# Antibody substitutions against the PTS transporter subunit EIIB

Target, PTS transporter subunit EIIB from an unclassified Cellulomonas: MTEVDAARVADALLAAVGGVGNIALLTRCWARLRFELVNPDAVDRDAVSAVPEVVLGVHQHGQFQVVLRAGLLETFAALENLLLQPRPAQDRRDEDAPYER

Starting antibody Fv, numbered sequentially along each chain: VH: EVQLQESGPSLVKPSQTLSLTCSVTGDFLRFPYWSWIRKFPGNKLEYMGYININGATRYHPSLKSRISITRDTSKNQHYLQLSSVTTEDTATYYCANVRGEYWGEGTLVTVSA VL: DIVLTQSPATLSVTPGDSVSLSCRASQSVDDNLHWYQQKSHESPRLLIKYASTLQSGIPSRFSGSGSGTDFTLSINSVETEDFGMYFCQQGDRSPYTFGGGTKLEIK

Predicted complex (target, then binder):
């Protein structure tokens, strides 16, 4: 029961926050995944809410934060693994260009 | 297993650009985020910024107008450029992965006329 | 910016003593607080991540506790190699910040 598909949750959340190219940094605390996003407006709030394991998603402190009912560490580990996948050059959108100084 | 080494000049004149290289050996691709940190005289540490494997960066707001962090994944290197330096930029500069598990040896950079 | 205040600034002890070092955050950082050791002429070394998780390869005499704003690094039975500087660092939100450090020195 405790590992009811951390991979599925991670895949859904990754897509909902705009894909690997939109994540500048992923961190967590004991209850929350914390996404520093290149473009915060790319978050699909409906897709986030559709994930049964998600309690809430909120923008605060310069991050998009997701509270999970359970499986935080497993989902975080699954997300980290997805961030290491090679990114095809053709998947990048113009709005994913780094927002830098 | 992962080793980092900073390189670059140890003396830079005011108004010039400080340029440093971090060379990484070992499992470079296991760590998607790489950072620069500096230690001032008096033991004050400052987290300057980081770059991820996709090239996205975040910079300390006080440095935003002067800092550039870039990477060359084919060489397993990432770079720091800090423009318009003053004597206040004298510090030991470290590269590290964002989670602080691996650090370079550090290189002292002195800004002096 | 989140300010991390470390105390005491200097702690003088004899090998074998047990000690506690304090780090206080100006705002909650939940458990995203990390501890580093830095000896003279060396790079920082991660000791504790996420407030209480011991980093691989770190002796079990080191432990961390706390959450929110008040954090403690404890060293049970200080050894001679433990003398040096200790820094806390928050990774909760940018810009990431370090405390001012505690110097652990021989009495």
């Amino acid at each position: 029961m405790t590992e009811v598909d951390a991979a599925r949750v991670a895949d859904a959340l990754l897509a909902a926050v705009g894909g690997v190219g939109n994540i500048a940094l992923l961190t967590r605390c004991w209850a929350r995944l914390r996404f520093e996003l290149v473009n915060p407006d790319a978050v699909d709030r409906d897709a986030v809410s559709a994930v049964p394991e998600v309690v809430l998603g909120v923008h605060q402190h310069g991050q998009f934060q997701v509270v999970l009912r359970a499986g935080l560490l497993e989902t975080f580990a699954a997300l980290e693994n997805l961030l290491l996948q090679p990114r095809p050059a053709q998947d990048r959108r113009d709005e994913d260009a780094p927002y830098e100084r | 297993e992962v080793q980092l080494q900073e390189s670059g000049p140890s003396l830079v004149k005011p108004s010039q650009t400080l340029s440093l290289t971090c060379s990484v050996t070992g499992d470079f691709l296991r760590f998607p985020y790489w950072s620069w940190i500096r230690k001032f005289p008096g033991n004050k540490l400052e987290y300057m910024g980081y770059i991820n494997i996709n090239g996205a960066t975040r910079y300390h707001p006080s440095l935003k107008s002067r800092i550039s962090i870039t990477r060359d994944t084919s060489k397993n290197q990432h770079y720091l450029q800090l423009s318009s330096v003053t004597t206040e930029d004298t510090a030991t500069y470290y590269c590290a992965n964002v989670r602080g598990e691996y650090w370079g040896e550090g290189t002292l950079v002195t800004v002096s006329a | 910016d989140i300010v991390l205040t470390q105390s005491p600034a200097t702690l003088s002890v004899t090998p074998g003593d047990s000690v506690s070092l304090s780090c206080r955050a100006s705002q909650s950082v939940d458990d995203n607080l990390h501890w580093y050791q830095q000896k003279s002429h060396e790079s920082p070394r991660l000791l504790i991540k996420y407030a209480s998780t011991l980093q691989s390869g770190i002796p079990s005499r080191f432990s961390g506790s706390g959450s929110g704003t008040d954090f403690t690094l404890s060293i049970n039975s200080v050894e001679t190699e433990d003398f040096g500087m200790y820094f806390c660092q928050q990774g909760d939100r940018s810009p990431y910040t370090f405390g001012g450090g505690t110097k652990l020195e021989i009495k």

All structures and binding outcomes here come from computation rather than experiment.

## Light-chain Tyr50 to Gln, Asp92 to Thr and Tyr96 to Lys

Problem: Would this variant bind less well than the starting design?

Solution: Yes, it is predicted to, and it has no reliable pose. Originally, Tyr50 packs against target Arg28, Asp92 forms a salt bridge with target Arg34, and Tyr96 touches target Leu25 and hydrogen-bonds to Glu36. Losing two rings and an acid may jointly explain the decline.

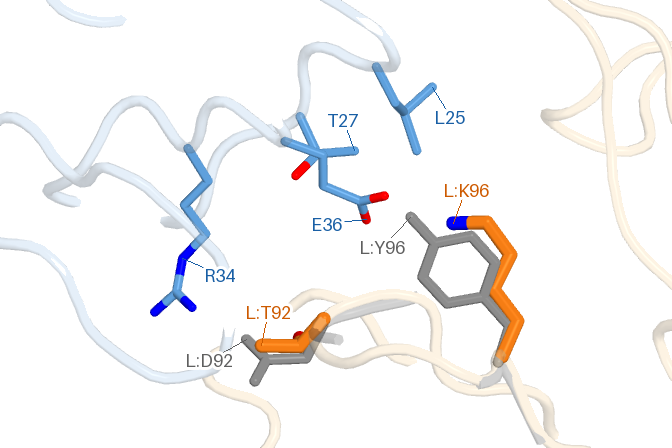
Light-chain Asp92 to Thr and Tyr96 to Lys, overlaid on the earlier pose near target Arg34 and Glu36, with old side chains gray, new ones orange and target residues blue. Only one of the repeated predictions is pictured each time, with dashes for its possible hydrogen bonds; only those that persist from model to model count as bonds in the text.

## Heavy-chain Tyr50 to Trp; light-chain Asp31 to Ala and Ser94 to His

Problem: Is it fair to say this variant outperforms the current lead?

Solution: No, it is predicted to underperform, with its placement uncertain. Trp may crowd the site where Tyr50 meets target Leu25 and Glu36, while Ala cannot keep Asp31's salt bridge to target Arg28. Ser94 only grazes target Glu36.

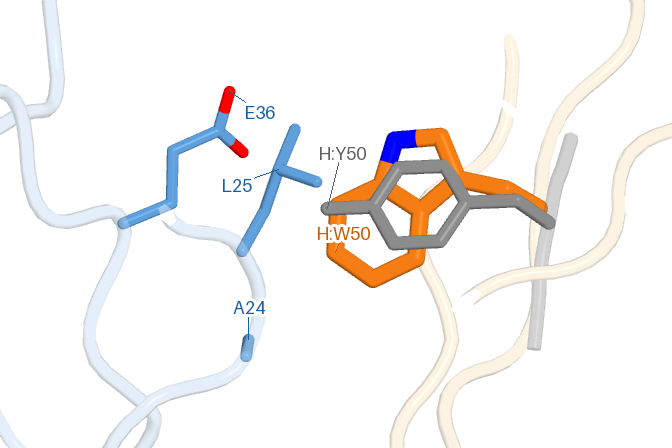
Heavy-chain Tyr50 to Trp beside target Leu25 and Glu36.

## Light-chain Asn32 to Ser

Problem: Is this variant worth synthesizing for tighter binding?

Solution: Likely so: predicted binding improves, making it the current lead. In CDR-L1, Asn32 hydrogen-bonds to the backbone of target Arg28, whereas Ser bonds to target Arg34. The backbone of light-chain Asp92 also gains a bond to that arginine, suggesting that the smaller side chain lets it settle in.

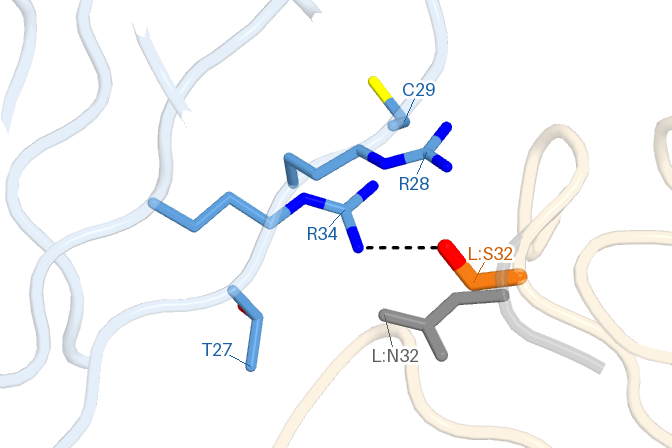
Light-chain Asn32 to Ser near target Arg28 and Arg34.

## Heavy-chain Arg58 to Thr; light-chain Tyr50 to Ser and Arg93 to Thr

Problem: Can this variant out-bind the current lead?

Solution: No, its computed binding falls far short, and no dependable pose emerges. Arg58 only brushes target Glu36 and Leu37, but Tyr50 rests on target Arg28 and Arg93 on target His61. Shorter side chains probably cannot reach these partners.

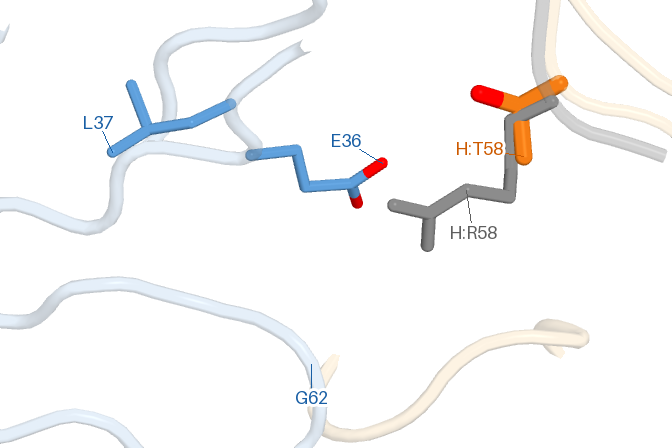
Heavy-chain Arg58 to Thr near target Glu36 and Leu37.

## Heavy-chain Asn52 to Tyr

Problem: Would this variant bind less well than the current lead?

Solution: Yes, far less well in the prediction, with no trustworthy pose. Asn52, in CDR-H2, hydrogen-bonds to the backbone of target Ile23 and Ala24. A bulky ring probably cannot fit where that compact amide does.

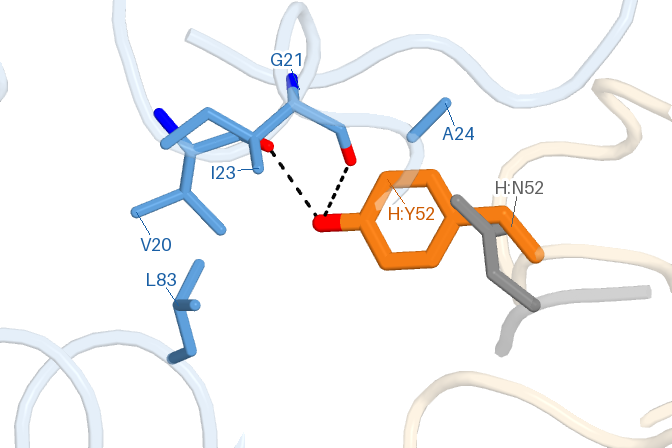
Heavy-chain Asn52 to Tyr beside target Ile23 and Ala24.

## Light-chain Asp31 to Leu and Ser94 to Arg

Problem: Does this variant outperform the current lead?

Solution: No, predicted binding is much weaker and the pose unresolved. Asp31 lies against target Cys29 and Trp30, and Ser94 now hydrogen-bonds to target Glu36. Although Arg complements that acid in charge, it may be too long; Leu could equally be responsible.

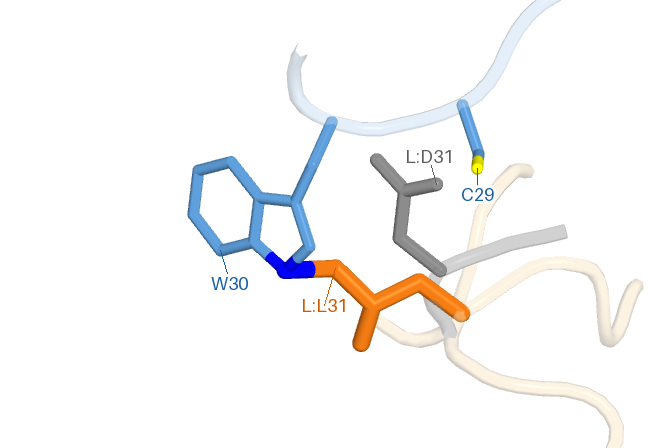
Light-chain Asp31 to Leu beside target Cys29 and Trp30.

## Heavy-chain Tyr50 to Leu and Asn54 to His

Problem: Is this variant worth making for tighter binding?

Solution: Likely so: it is predicted to bind better and becomes the current lead. Leu50 keeps Tyr's packing on target Leu25 but gives up its contacts with Ala24 and Glu36. Where Asn54 bonds to the backbone of target Val20, His packs on Val20 and Arg87 and hydrogen-bonds to Arg87 and the Leu83 backbone. This broader contact may help, though neither substitution is tested alone.

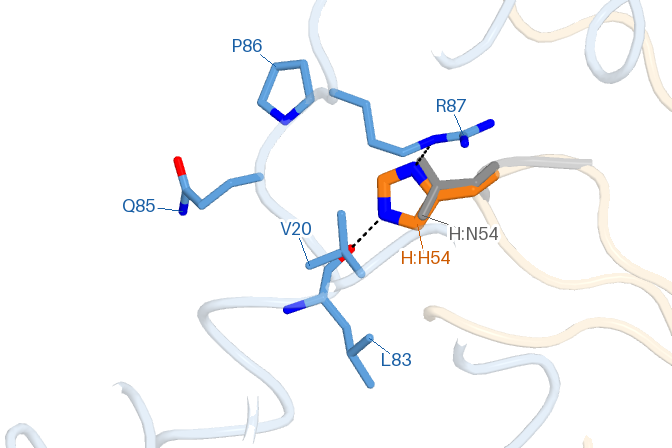
Heavy-chain Asn54 to His near target Val20, Leu83 and Arg87, with the old binder overlaid on the new pose.

## Heavy-chain Arg30 to His and Arg58 to Asp

Problem: Can this variant out-bind the current lead?

Solution: No, it is predicted to fall short. Either residue at position 30 merely grazes target Leu84. Arg58, however, now forms a salt bridge with target Glu36 and bonds to the Leu37 backbone. Asp loses both and puts like charges close together, the likelier cause.

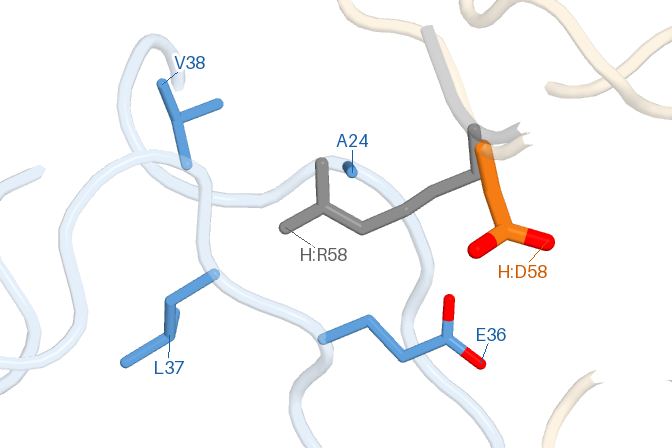
Heavy-chain Arg58 to Asp near target Glu36 and Leu37.

## Heavy-chain Tyr33 to Lys, Asn52 to Tyr and Ala56 to Thr

Problem: Would this variant bind less well than the current lead?

Solution: Yes, predicted binding drops sharply, without a credible pose. Tyr33 packs on target Leu25 and bonds to the Leu26 backbone, while Ala56 touches target Ala24. Asn52 to Tyr, already damaging alone, may be explanation enough.

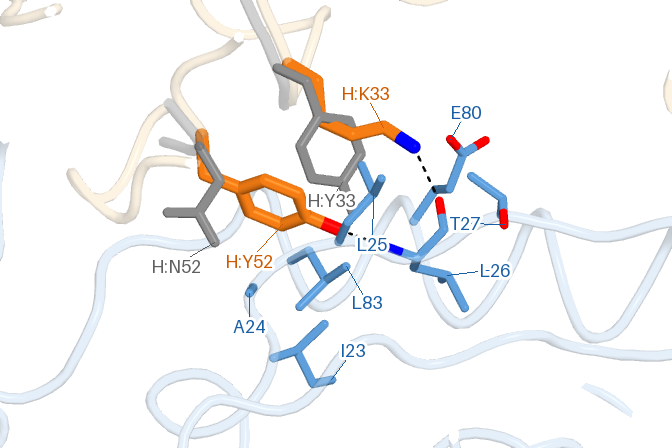
Heavy-chain Tyr33 to Lys and Asn52 to Tyr along target Ile23 through Leu26.

## Heavy-chain Tyr33 to Gly and Leu50 to Gly; light-chain Asp31 to Leu

Problem: Is it fair to say this variant outperforms the current lead?

Solution: No, it is predicted to underperform. The pose moves, and none of the new residues holds a steady contact. The glycines withdraw packing from target Leu25, and Leu31 loses Asp's hold on target Cys29 and Trp30; each loss may contribute.

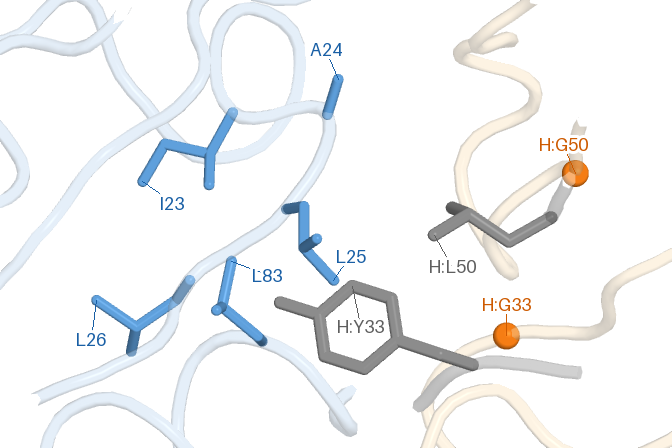
Heavy-chain Tyr33 to Gly and Leu50 to Gly near target Leu25 and Leu26.

## Heavy-chain His54 to Tyr

Problem: Is this variant worth synthesizing for tighter binding?

Solution: Probably not; predicted binding is about unchanged, so His stays. Tyr retains the packing on target Val20 and the bond to the Leu83 backbone, trading Arg87 contacts for packing on Leu83. Either polar ring seems to suit this site.

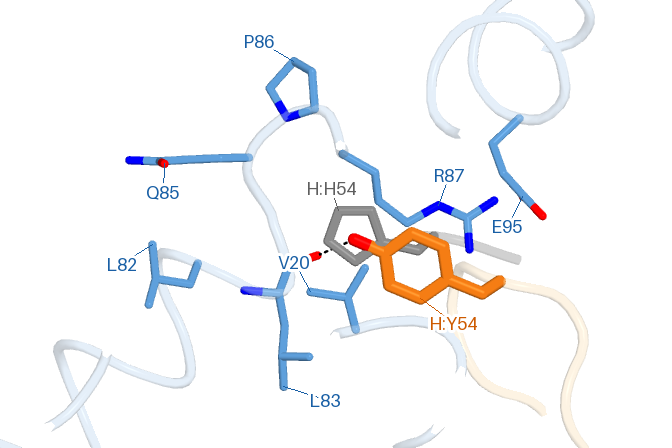
Heavy-chain His54 to Tyr near target Val20, Leu83 and Arg87.

## Light-chain Arg93 to Lys

Problem: Can this variant out-bind the current lead?

Solution: No, it falls short in the prediction. In CDR-L3, Lys still packs on target His61 but loses Arg's hydrogen bond to it, and the pose shifts. Since charge is preserved, the shape and bonding of the guanidinium group probably matter.

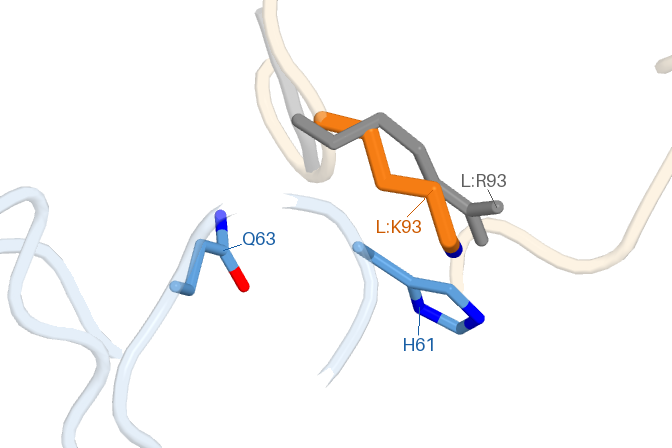
Light-chain Arg93 to Lys near target His61 and Gln63.

## Heavy-chain Pro32 to Leu and Ala56 to Pro; light-chain Asp30 to Ser

Problem: Would this variant bind less well than the current lead?

Solution: No, it is predicted to bind better, and all three substitutions carry forward. In a shifted pose, Leu32 extends Pro's contact with target Leu84 to Glu80 and Leu83, while Pro56 adds target Val38 to Ala24. Ser30 exchanges a salt bridge with target Arg34 for a hydrogen bond to Trp30. Wider nonpolar packing plausibly helps, but individual contributions are unknown.

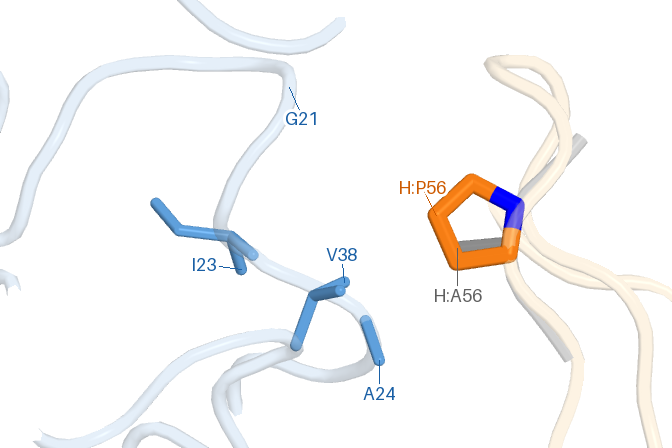
Heavy-chain Ala56 to Pro beside target Ala24 and Val38.

## Light-chain Gly91 to Thr

Problem: Does this variant outperform the current lead?

Solution: No, predicted binding is on par, so Gly stays. Both residues bond to target Arg34 through their own backbone, which may be why the side chain matters little.

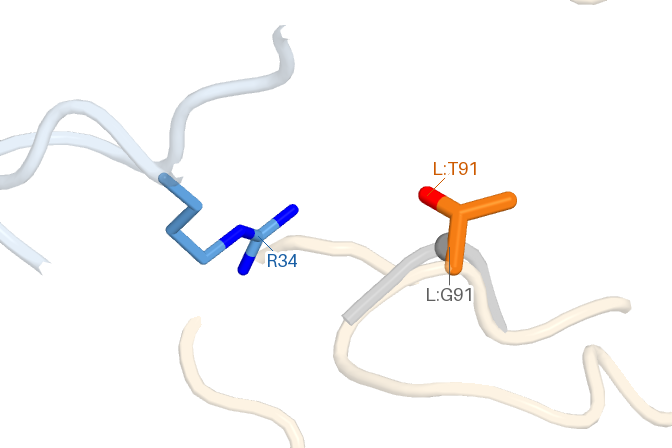
Light-chain Gly91 to Thr beside target Arg34.

## Heavy-chain Phe31 to His and Arg99 to Gln

Problem: Is this variant worth making for tighter binding?

Solution: Probably not; computed binding looks similar, and neither substitution is kept. Both rings at position 31 only skim target Leu84. Gln99, in CDR-H3, loses Arg's salt bridge to target Glu80, so that pair may be dispensable or offset by the accompanying change in pose.

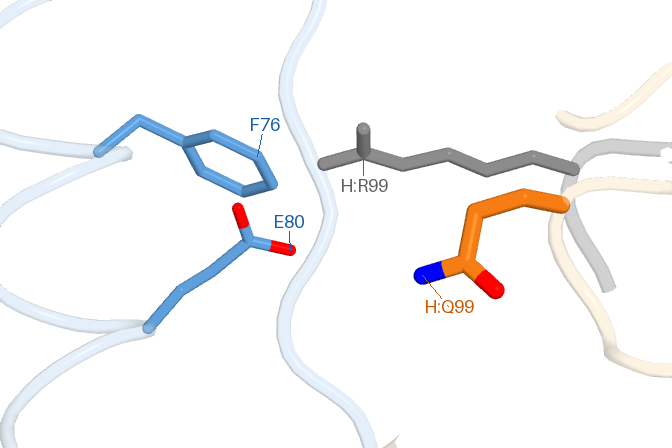
Heavy-chain Arg99 to Gln near target Phe76 and Glu80.

## Heavy-chain Phe31 to His; light-chain Tyr96 to Phe

Problem: Can this variant out-bind the current lead?

Solution: No, the prediction is a tie, and the lead stands. His31 again makes little contact. Tyr96 by now only brushes target Leu25 and Thr27, so its hydroxyl seems expendable; Phe packs on Leu25 without evident benefit.

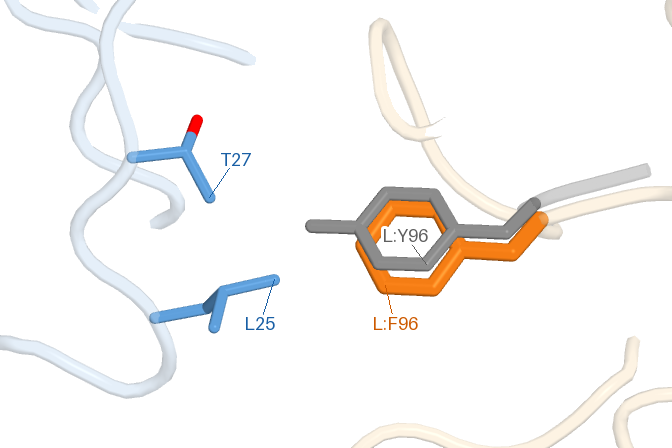
Light-chain Tyr96 to Phe near target Leu25 and Thr27.

## What this target wants from a binder

The best design combines heavy-chain Leu32, Leu50, His54 and Pro56 with light-chain Ser30 and Ser32. It has a confidently modelled interface and far better predicted binding than the start.

Final sequence: VH: EVQLQESGPSLVKPSQTLSLTCSVTGDFLRFLYWSWIRKFPGNKLEYMGLINIHGPTRYHPSLKSRISITRDTSKNQHYLQLSSVTTEDTATYYCANVRGEYWGEGTLVTVSA VL: DIVLTQSPATLSVTPGDSVSLSCRASQSVSDSLHWYQQKSHESPRLLIKYASTLQSGIPSRFSGSGSGTDFTLSINSVETEDFGMYFCQQGDRSPYTFGGGTKLEIK

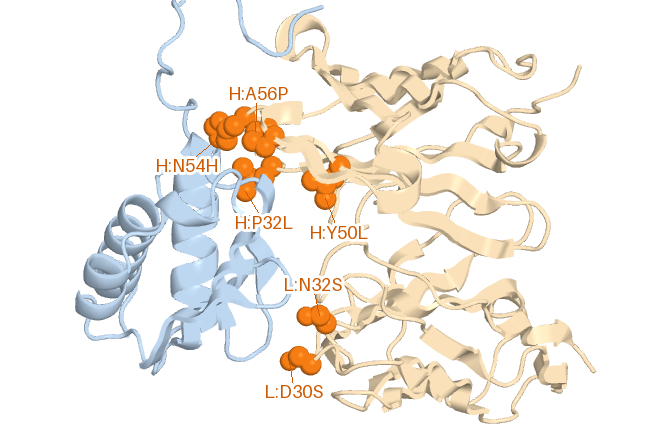
The final complex, with the target pale blue, the binder pale orange and substituted side chains as orange spheres.

On the heavy chain, the predictions favor compact Asn52 against the backbone of target Ile23 and Ala24, and a polar ring at position 54 near target Val20 and Leu83. With evidence only from combined substitutions, they also favor Tyr33 and Leu50 over target Leu25, nonpolar residues at 32 and 56, and positive Arg58 facing target Glu36.

On the light chain, they favor small, polar Ser32 beside target Arg34 and Arg93 against target His61. Less directly, they support keeping Asp31, Tyr50, Asp92 and Ser94.

They argue against a bulky ring at heavy-chain 52, an acid facing target Glu36, Lys at light-chain 93, and stripping away the side chains that cover target Leu25.